The binder, a nanobody, covers a largely helical patch on a STAS domain-containing protein from a Solirubrobacterales bacterium. The patch mixes hydrophobic side chains with small polar residues and exposed backbone.

Target sequence: MALLMIEKSEMTFDLVESDGHSVTVTIRGELDMTNVDELSAAVAPHLDREPARLIVDVHDLRFADSSAIALWVQWATRVPDIELRDVPALLRRVVESMGLADTLKVA

Starting nanobody: QVQLVESGGGLVQPRGSLRLSCAASGFTISRYIISWYRQAPGKEREMVSTILSLIGFTNYSDSVKGRFTISRDNAKNTVYLHMNSLKPEDTAVYYCNAFIGMKLPWGQGTQVTVSS

Here is the predicted structure of the unmutated complex.
Amino acid sequence: MALLMIEKSEMTFDLVESDGHSVTVTIRGELDMTNVDELSAAVAPHLDREPARLIVDVHDLRFADSSAIALWVQWATRVPDIELRDVPALLRRVVESMGLADTLKVA
Amino acid sequence: QVQLVESGGGLVQPRGSLRLSCAASGFTISRYIISWYRQAPGKEREMVSTILSLIGFTNYSDSVKGRFTISRDNAKNTVYLHMNSLKPEDTAVYYCNAFIGMKLPWGQGTQVTVSS
């Protein structure tokens, strides 16, 4: 990656805990190596509470690189009942082509 | 320029072993998702194994679980597919690919032929 010392990509997110044991993360914009650690740090305390389910809503996500997918797989190892919701068609094909659709529950 | 080059294929007897290599240039394999695929004559290309080096995650298709192992050598910037207990059904051209934010063009692959 050639993005050393470069401006962070635009990304916003919301975190909502609901039904006592579910966490929903809504991610918008471009999730990549320039901003993935910020998201990881924000979500970590919620995962430390050991929720039963994690929903990752990506309907407004315009771009994801390998670091984004790696973060989601890492979350899946902590919360097996993970779901990537409203996955854009191109991202779905990428995840499926790497054999990760079952891991991330993108069906 | 960014590319992956497959090598190590050959003719092998059933129950034999081979190690395939996927050598990267222009990027660092440890930062990206690398997958092996194969395509047998008359069949669609299928995923064989995937490695996410940053988090130590590996995955395998059901058809190769327990027989194939994916690994990497970061110093050589190379991912390996260790194939054991080979069967005639494993005969295919094997390809590796990476997701760096987009998939790379397919390389030429490396032929594995398991005699029947």
């Amino acid at each position: 990656m050639a993005l050393l010392m470069i401006e962070k990509s635009e990304m916003t997110f919301d975190l909502v805990e609901s039904d006592g044991h579910s966490v929903t993360v809504t991610i918008r914009g471009e999730l990549d190596m320039t901003n993935v650690d910020e998201l990881s740090a924000a979500v970590a305390p919620h995962l430390d509470r050991e929720p039963a389910r994690l929903i990752v809503d990506v309907h407004d996500l315009r771009f994801a690189d390998s670091s984004a997918i790696a973060l989601w797989v890492q979350w899946a190892t902590r919360v097996p009942d993970i779901e990537l919701r409203d996955v854009p068609a191109l991202l779905r094909r990428v995840v499926e082509s790497m054999g990760l659709a079952d891991t991330l529950k993108v069906a | 320029q960014v590319q992956l080059v497959e090598s190590g294929g050959g003719l092998v007897q059933p129950r034999g072993s081979l190690r395939l290599s996927c050598a990267a240039s222009g990027f660092t394999i440890s930062r990206y998702i690398i997958s092996w695929y194969r395509q047998a004559p008359g069949k669609e290309r299928e995923m064989v194994s995937t490695i996410l080096s940053l988090i130590g995650f590996t995955n395998y298709s059901d058809s190769v679980k327990g027989r194939f192992t994916i690994s990497r050598d970061n110093a050589k910037n190379t991912v390996y597919l260790h194939m054991n207990s080979l069967k005639p059904e494993d005969t295919a051209v094997y390809y590796c690919n990476a997701f760096i934010g987009m998939k790379l063009p397919w390389g030429q692959g490396t032929q594995v032929t398991v005699s029947s």

Structures and binding effects here are all model predictions, with no experiment behind them. Numbering is sequential along each chain rather than by an antibody scheme. Substitutions are always in the binder and are compared with the running best, initially the starting nanobody.

## Trial 1

With p.Thr58Ile and p.Lys103Glu, predicted affinity falls sharply. CDR2 position 58 has no stable target contact either way. In CDR3, Lys103 grazes target Ser97, whereas Glu103 forms a salt bridge with target Arg93. That charge pairing looks attractive, so the contacts leave the loss unexplained.

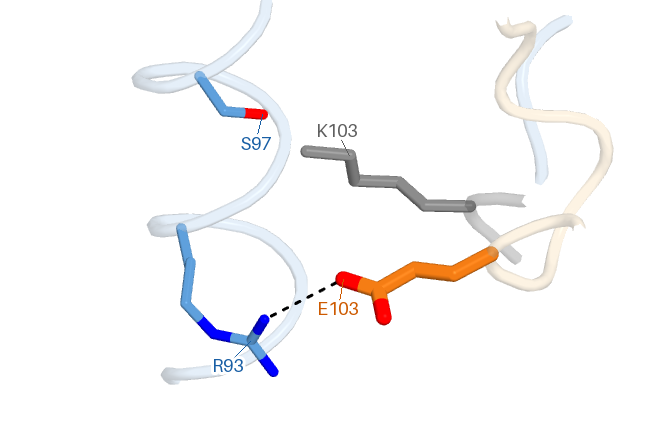
p.Lys103Glu beside target Arg93 and Ser97, with the old side chain gray, the new one orange and target residues blue. In every panel, a dashed line is a polar contact in that particular model; the text goes by what most predictions agree on, which may be fewer bonds.

## Trial 2

Together, p.Tyr32His and p.Phe99Leu are predicted to strengthen binding, and both are carried forward. In CDR1, His32 only brushes target Ser66, where tyrosine packed. CDR3 Leu99 covers less than phenylalanine but keeps the backbone hydrogen bond to Ser66 and the packing on target Val94 and Met98. Binder Leu54 gains target Ser67 and Ala70, so smaller side chains may let the loops settle closer.

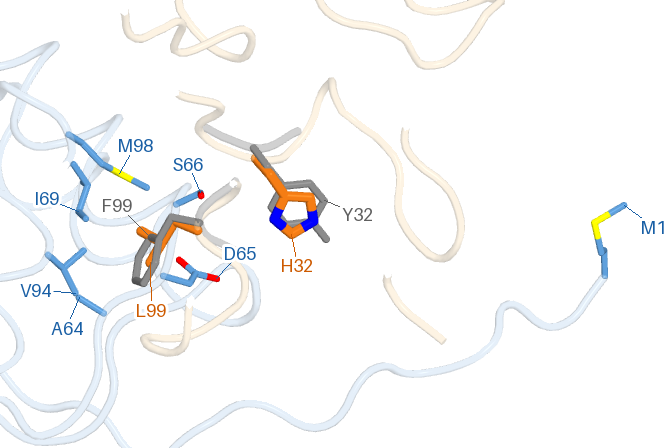
p.Phe99Leu and p.Tyr32His with target Ser66, Ile69, Val94 and Met98.

## Trial 3

p.Ile33Leu, in CDR1, is predicted to bind much worse. Leucine retains the backbone hydrogen bond to target Ser66 and contact with Ile69 and Met98, but stops packing on Ser66. Binder Leu52 also loses target Leu100. Since the two side chains are isomers, shape is the likely issue.

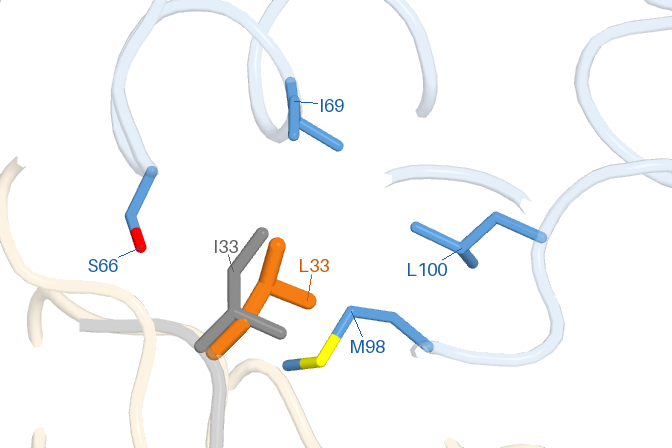
p.Ile33Leu among target Ser66, Ile69, Met98 and Leu100.

## Trial 4

The CDR3 pair p.Leu99His and p.Gly101Leu is computed to be highly unfavorable. The variant cannot be placed reliably on the target. Polar histidine may suit target Val94 and Met98 poorly, or leucine may crowd target Phe63 and Ala64, which glycine just reaches.

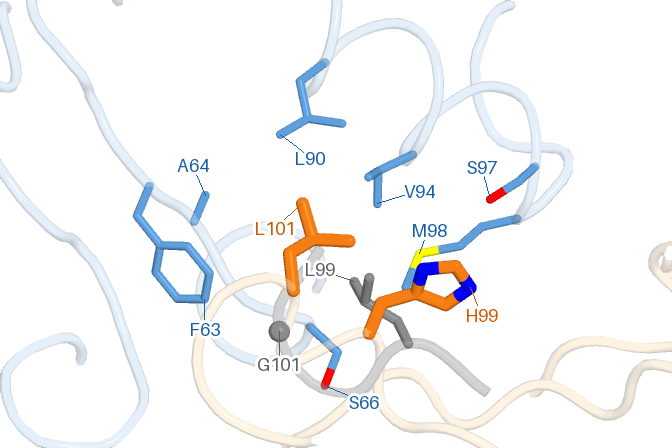
p.Leu99His and p.Gly101Leu near target Phe63, Ala64, Val94 and Met98.

## Trial 5

Predicted affinity falls steeply with p.Phe57Leu. The CDR2 phenylalanine lies against target Val73, Leu100 and Thr103, and the leucine variant has no dependable binding mode. Hydrophobicity alone seems insufficient here, perhaps because it takes a broad ring to span these residues.

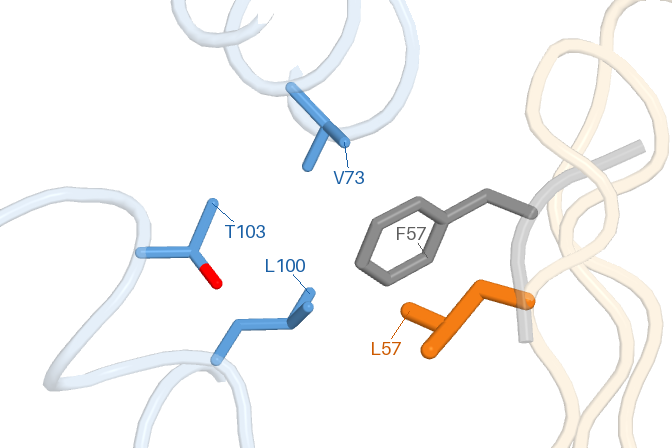
p.Phe57Leu facing target Val73, Leu100 and Thr103.

## Trial 6

p.Leu52Ile is predicted to be beneficial and joins the running best. This CDR2 residue still packs on target Ala70 and Val73 but releases Leu100, while binder Leu54 loses target Ser67. Lost contacts do not explain a gain, though branching nearer the backbone might steady the loop.

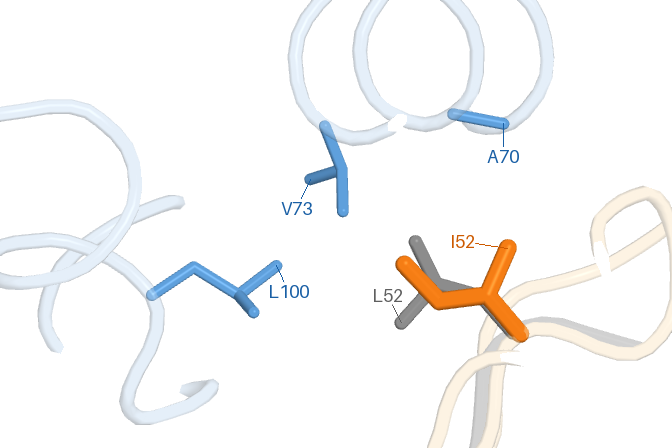
p.Leu52Ile with target Ala70, Val73 and Leu100.

## Trial 7

Combining p.Ile33Val with p.Gly101Asp is predicted to weaken binding greatly. Val33 still packs on target Ser66, Ile69 and Met98, but the backbone hydrogen bond to Ser66 disappears. Gly101 skims target Phe63 through Ser66, whereas Asp101 grazes only Phe63. The missing bond could be responsible, as could repulsion from nearby target Asp65.

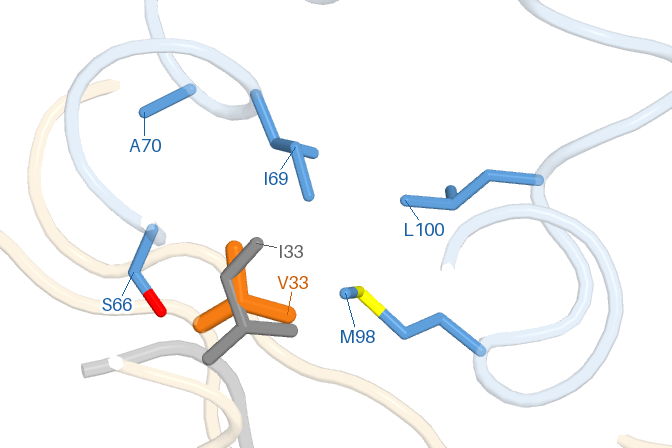
p.Ile33Val near target Ser66, Ile69 and Met98.

## Trial 8

A variant carrying p.Ile55Ser and p.Asn59Asp in CDR2 is predicted to bind far worse. Its placement is uncertain, but the chemistry suggests two costs. Serine offers little to replace isoleucine's packing on target Val73 and Gln74, and aspartate lacks the amide with which asparagine can donate a hydrogen bond to the target Gly99 backbone.

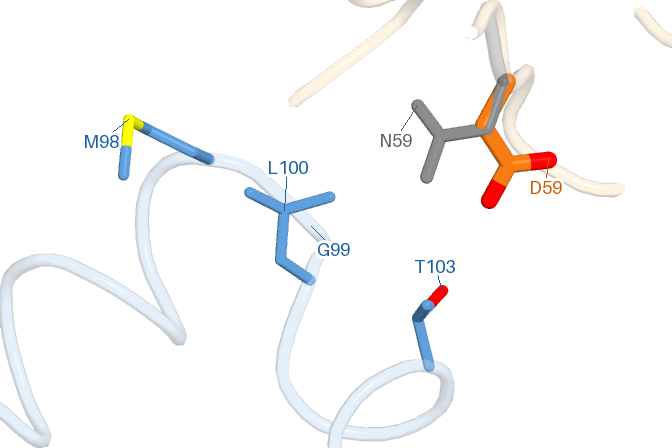
p.Asn59Asp, overlaid on the earlier design's pose, near target Gly99, Leu100 and Thr103.

## Trial 9

p.Ser35Met plus p.Asn59Phe is computed to be unfavorable. CDR1 Met35 packs on target Met98, which serine hardly reaches, while Phe59 replaces the hydrogen bond to target Gly99 with packing. The added nonpolar contact may not repay leaving a backbone group unpartnered.

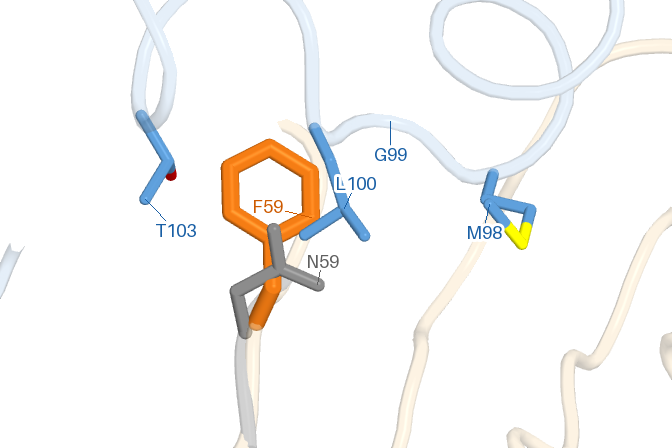
p.Asn59Phe beside target Met98, Gly99 and Thr103.

## Trial 10

The effect of p.Gly56Asn with p.Phe57Trp is predicted to be neutral, so the running best stays. Position 56 has no lasting target contact before or after, and Trp57 covers target Val73, Leu100 and Thr103 as phenylalanine does. Binder Tyr37 gains a hydrogen bond to the target Met98 backbone as binder Met47 loses its packing on that residue. The larger ring appears to fit.

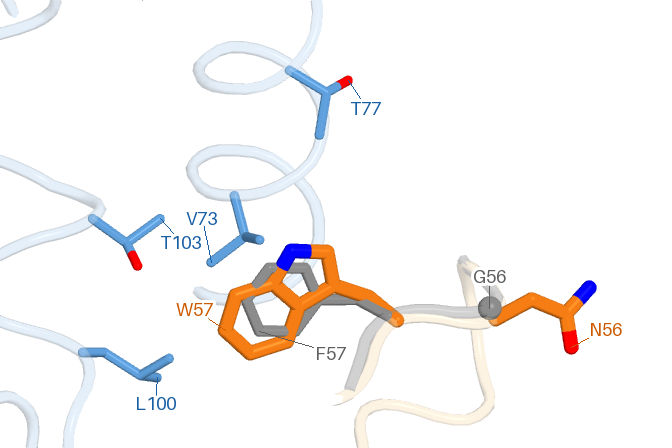
p.Phe57Trp and p.Gly56Asn with target Val73, Thr77, Leu100 and Thr103.

## Trial 11

Pairing p.Phe57Lys with the reversion p.Leu99Phe is predicted to be severely deleterious. No credible complex emerges. Lysine puts a flexible, charged chain where a ring covered target Val73 and Leu100, a plausible cost, although the bulkier residue beside target Val94 and Met98 may contribute.

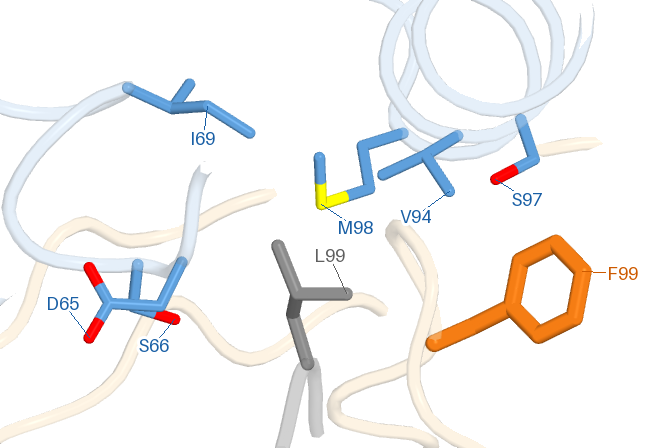
p.Leu99Phe, overlaid on the earlier design's pose, near target Ser66, Val94 and Met98.

## Trial 12

On its own, p.Leu99Ile makes predicted affinity fall a long way. Ile99 keeps target Met98 but loses Val94 and the backbone hydrogen bond to Ser66. Binder Ile33 loses its bond to Ser66 too, and binder Met102 leaves target Phe63 and Leu90. Branching close to the backbone probably disturbs how CDR3 sits.

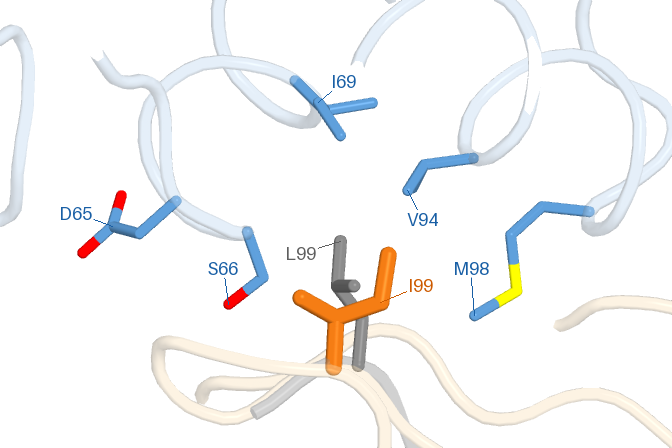
p.Leu99Ile with target Ser66, Val94 and Met98.

## Trial 13

p.His32Asn and p.Ile55Val are jointly predicted to weaken binding considerably. Asn32 turns a glancing contact with target Ser66 into a hydrogen bond, but binder Ile33 loses its backbone bond to that serine. The shorter Val55 keeps target Gln74 and swaps Val73 for Ala70. Either exchange may be a poor one.

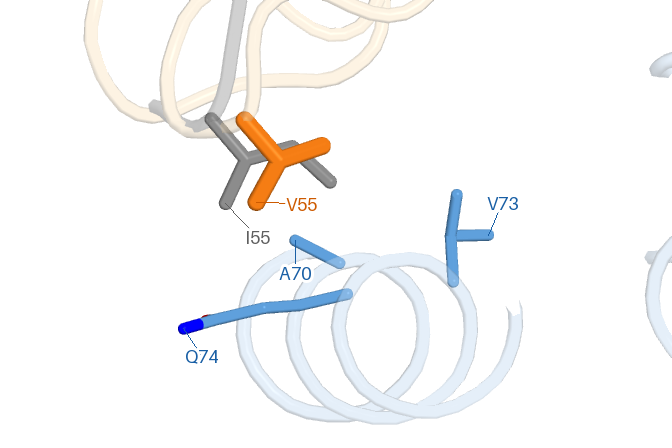
p.Ile55Val against target Ala70, Val73 and Gln74.

## Trial 14

Predicted affinity rises with p.Phe57Trp and p.Leu104Val, and this variant becomes the running best. Trp57 keeps the ring's three target partners. CDR3 Val104 packs on target Ser97 and Met98, where leucine only grazed Ser97. Framework Tyr37 gains hydrogen bonds to the backbone of target Glu96 and Gly99, while binder Asn59 loses its bond to Gly99. Tryptophan's neutral showing in trial 10 hints that valine matters, but neither substitution is tested alone.

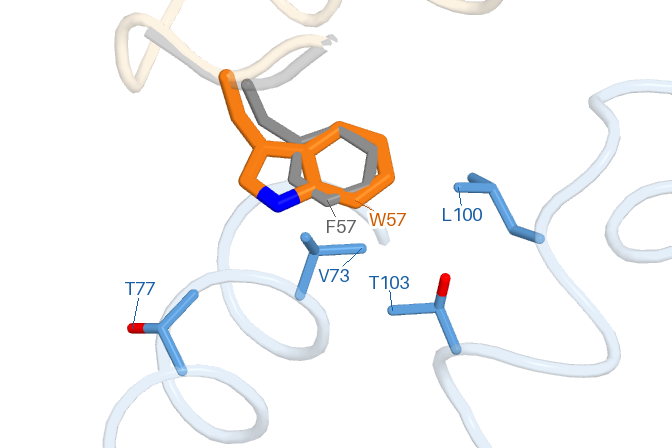
p.Phe57Trp over target Val73, Thr77, Leu100 and Thr103.

## Trial 15

The combination of p.Ile33Pro and p.Leu54Val is computed to be strongly unfavorable. Proline has no backbone NH to donate, and Pro33 loses the hydrogen bond to target Ser66 along with packing on Ile69, Met98 and Leu100. Binder Leu99 also loses its bond to Ser66. In CDR2, Val54 scarcely reaches target Ala70, whereas leucine packs on both it and Ser67.

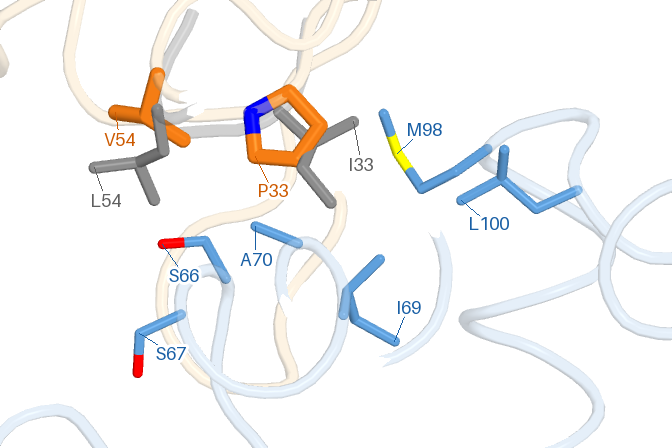
p.Ile33Pro and p.Leu54Val with target Ser66, Ser67, Ile69, Ala70 and Met98.

## Trial 16

With p.Asn59Gln and p.Leu99Phe, the nanobody is predicted to bind much worse. Gln59 hydrogen-bonds to target Thr103, which asparagine only brushes. Phe99 keeps leucine's contacts and adds packing on target Asp65, Ser66 and Ile69, but binder Met102 loses target Val94. The ring may crowd its neighbor, although the contacts hardly explain so large a loss.

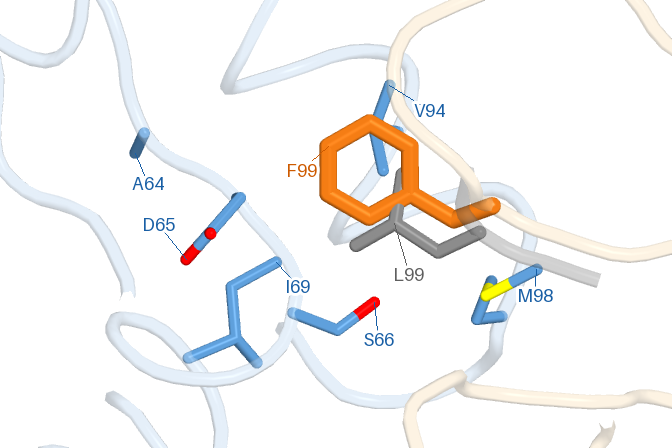
p.Leu99Phe among target Asp65, Ser66, Ile69, Val94 and Met98.

## Trial 17

Introducing p.Thr50Trp and p.Gly101Trp is predicted to be highly deleterious. The variant finds no convincing position on the target. CDR2 Thr50 hydrogen-bonds to the target Met98 backbone and Gly101 lies alongside target Phe63 through Ser66, so either site may lack room for an indole.

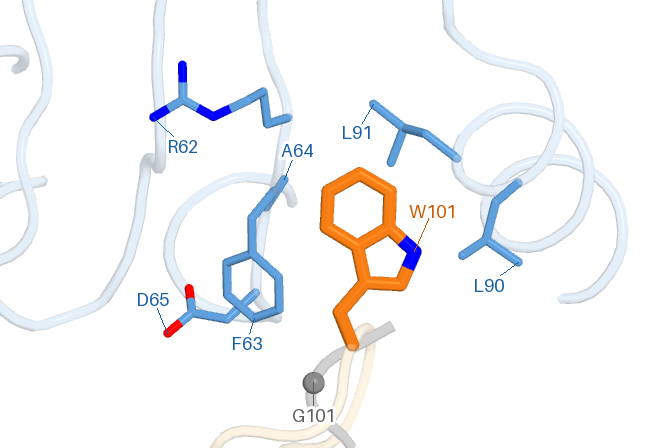
p.Gly101Trp near target Arg62, Phe63, Ala64 and Asp65.

## Trial 18

Predicted affinity falls heavily when p.Ile33Thr accompanies p.Ala98Ile. Thr33 adds a hydrogen bond to target Ser66 but abandons the packing on Ile69, Met98 and Leu100. CDR3 Ile98 lacks even alanine's light touch on target Met98. The binder shifts, and its Tyr37 loses target Glu96 and Ser97. An extra polar bond seems poor compensation for the hydrophobic contact.

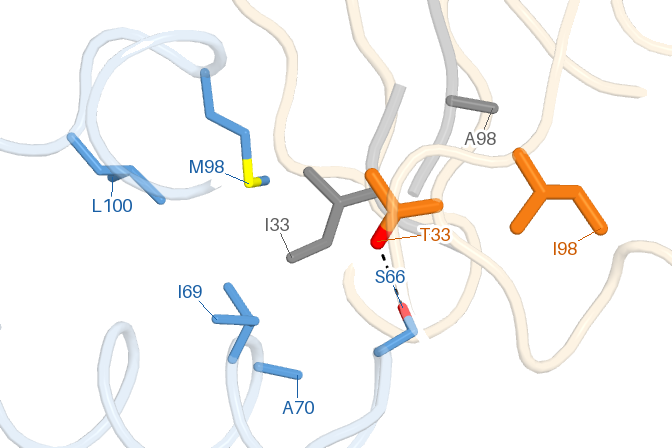
p.Ile33Thr and p.Ala98Ile with target Ser66, Ile69, Met98 and Leu100.

## Trial 19

p.Ser35Arg with p.Asn59Gly is predicted to weaken binding substantially. Ser35 now packs on target Met98, and arginine adds a hydrogen bond to its backbone plus packing on Gly99. Binder Tyr37, however, loses its bonds to target Glu96 and Gly99, perhaps displaced by the long side chain. Binder Gly59 also gives up asparagine's slight contact with target Thr103.

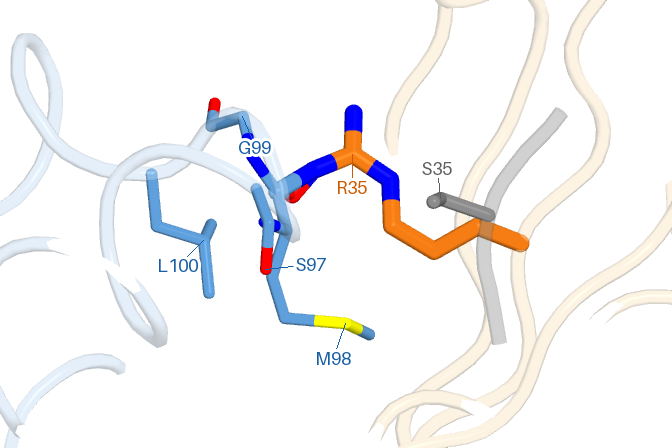
p.Ser35Arg near target Ser97, Met98, Gly99 and Leu100.

## What the predictions favor

The best design overall comes from trial 14 and carries p.Tyr32His, p.Leu52Ile, p.Phe57Trp, p.Phe99Leu and p.Leu104Val. It is predicted to bind far better than the start, with a confidently modelled interface.

Final nanobody: QVQLVESGGGLVQPRGSLRLSCAASGFTISRHIISWYRQAPGKEREMVSTIISLIGWTNYSDSVKGRFTISRDNAKNTVYLHMNSLKPEDTAVYYCNALIGMKVPWGQGTQVTVSS

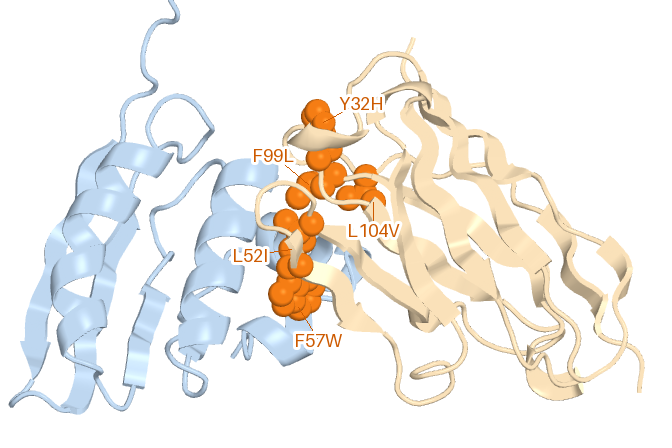
The final complex, with the target pale blue, the binder pale orange and side chains differing from the start as orange spheres.

The predictions favor closely fitted aliphatic side chains around target Met98. Binder Ile33 and Leu99 pack on it while making backbone hydrogen bonds to target Ser66, and swapping either for its isomer is computed to be very costly. Binder Val104 adds to this cluster, and Met102 covers target Phe63, Leu90, Leu91 and Val94.

On the CDR2 side, the preference is for Ile52, Leu54 and Ile55 around target Ala70, with an aromatic residue at binder position 57 spanning target Val73, Leu100 and Thr103. The target backbone from Glu96 to Gly99 takes polar partners, supplied by binder Tyr37, Thr50 and Asn97.

Enlarging binder Ser35, Thr50 or Gly101 looks best avoided, as does shortening Leu54 or Ile55, though that evidence comes from paired substitutions. Above all, the predictions argue against giving up the Ser66 backbone bonds or the surrounding hydrophobic fit for one new polar contact.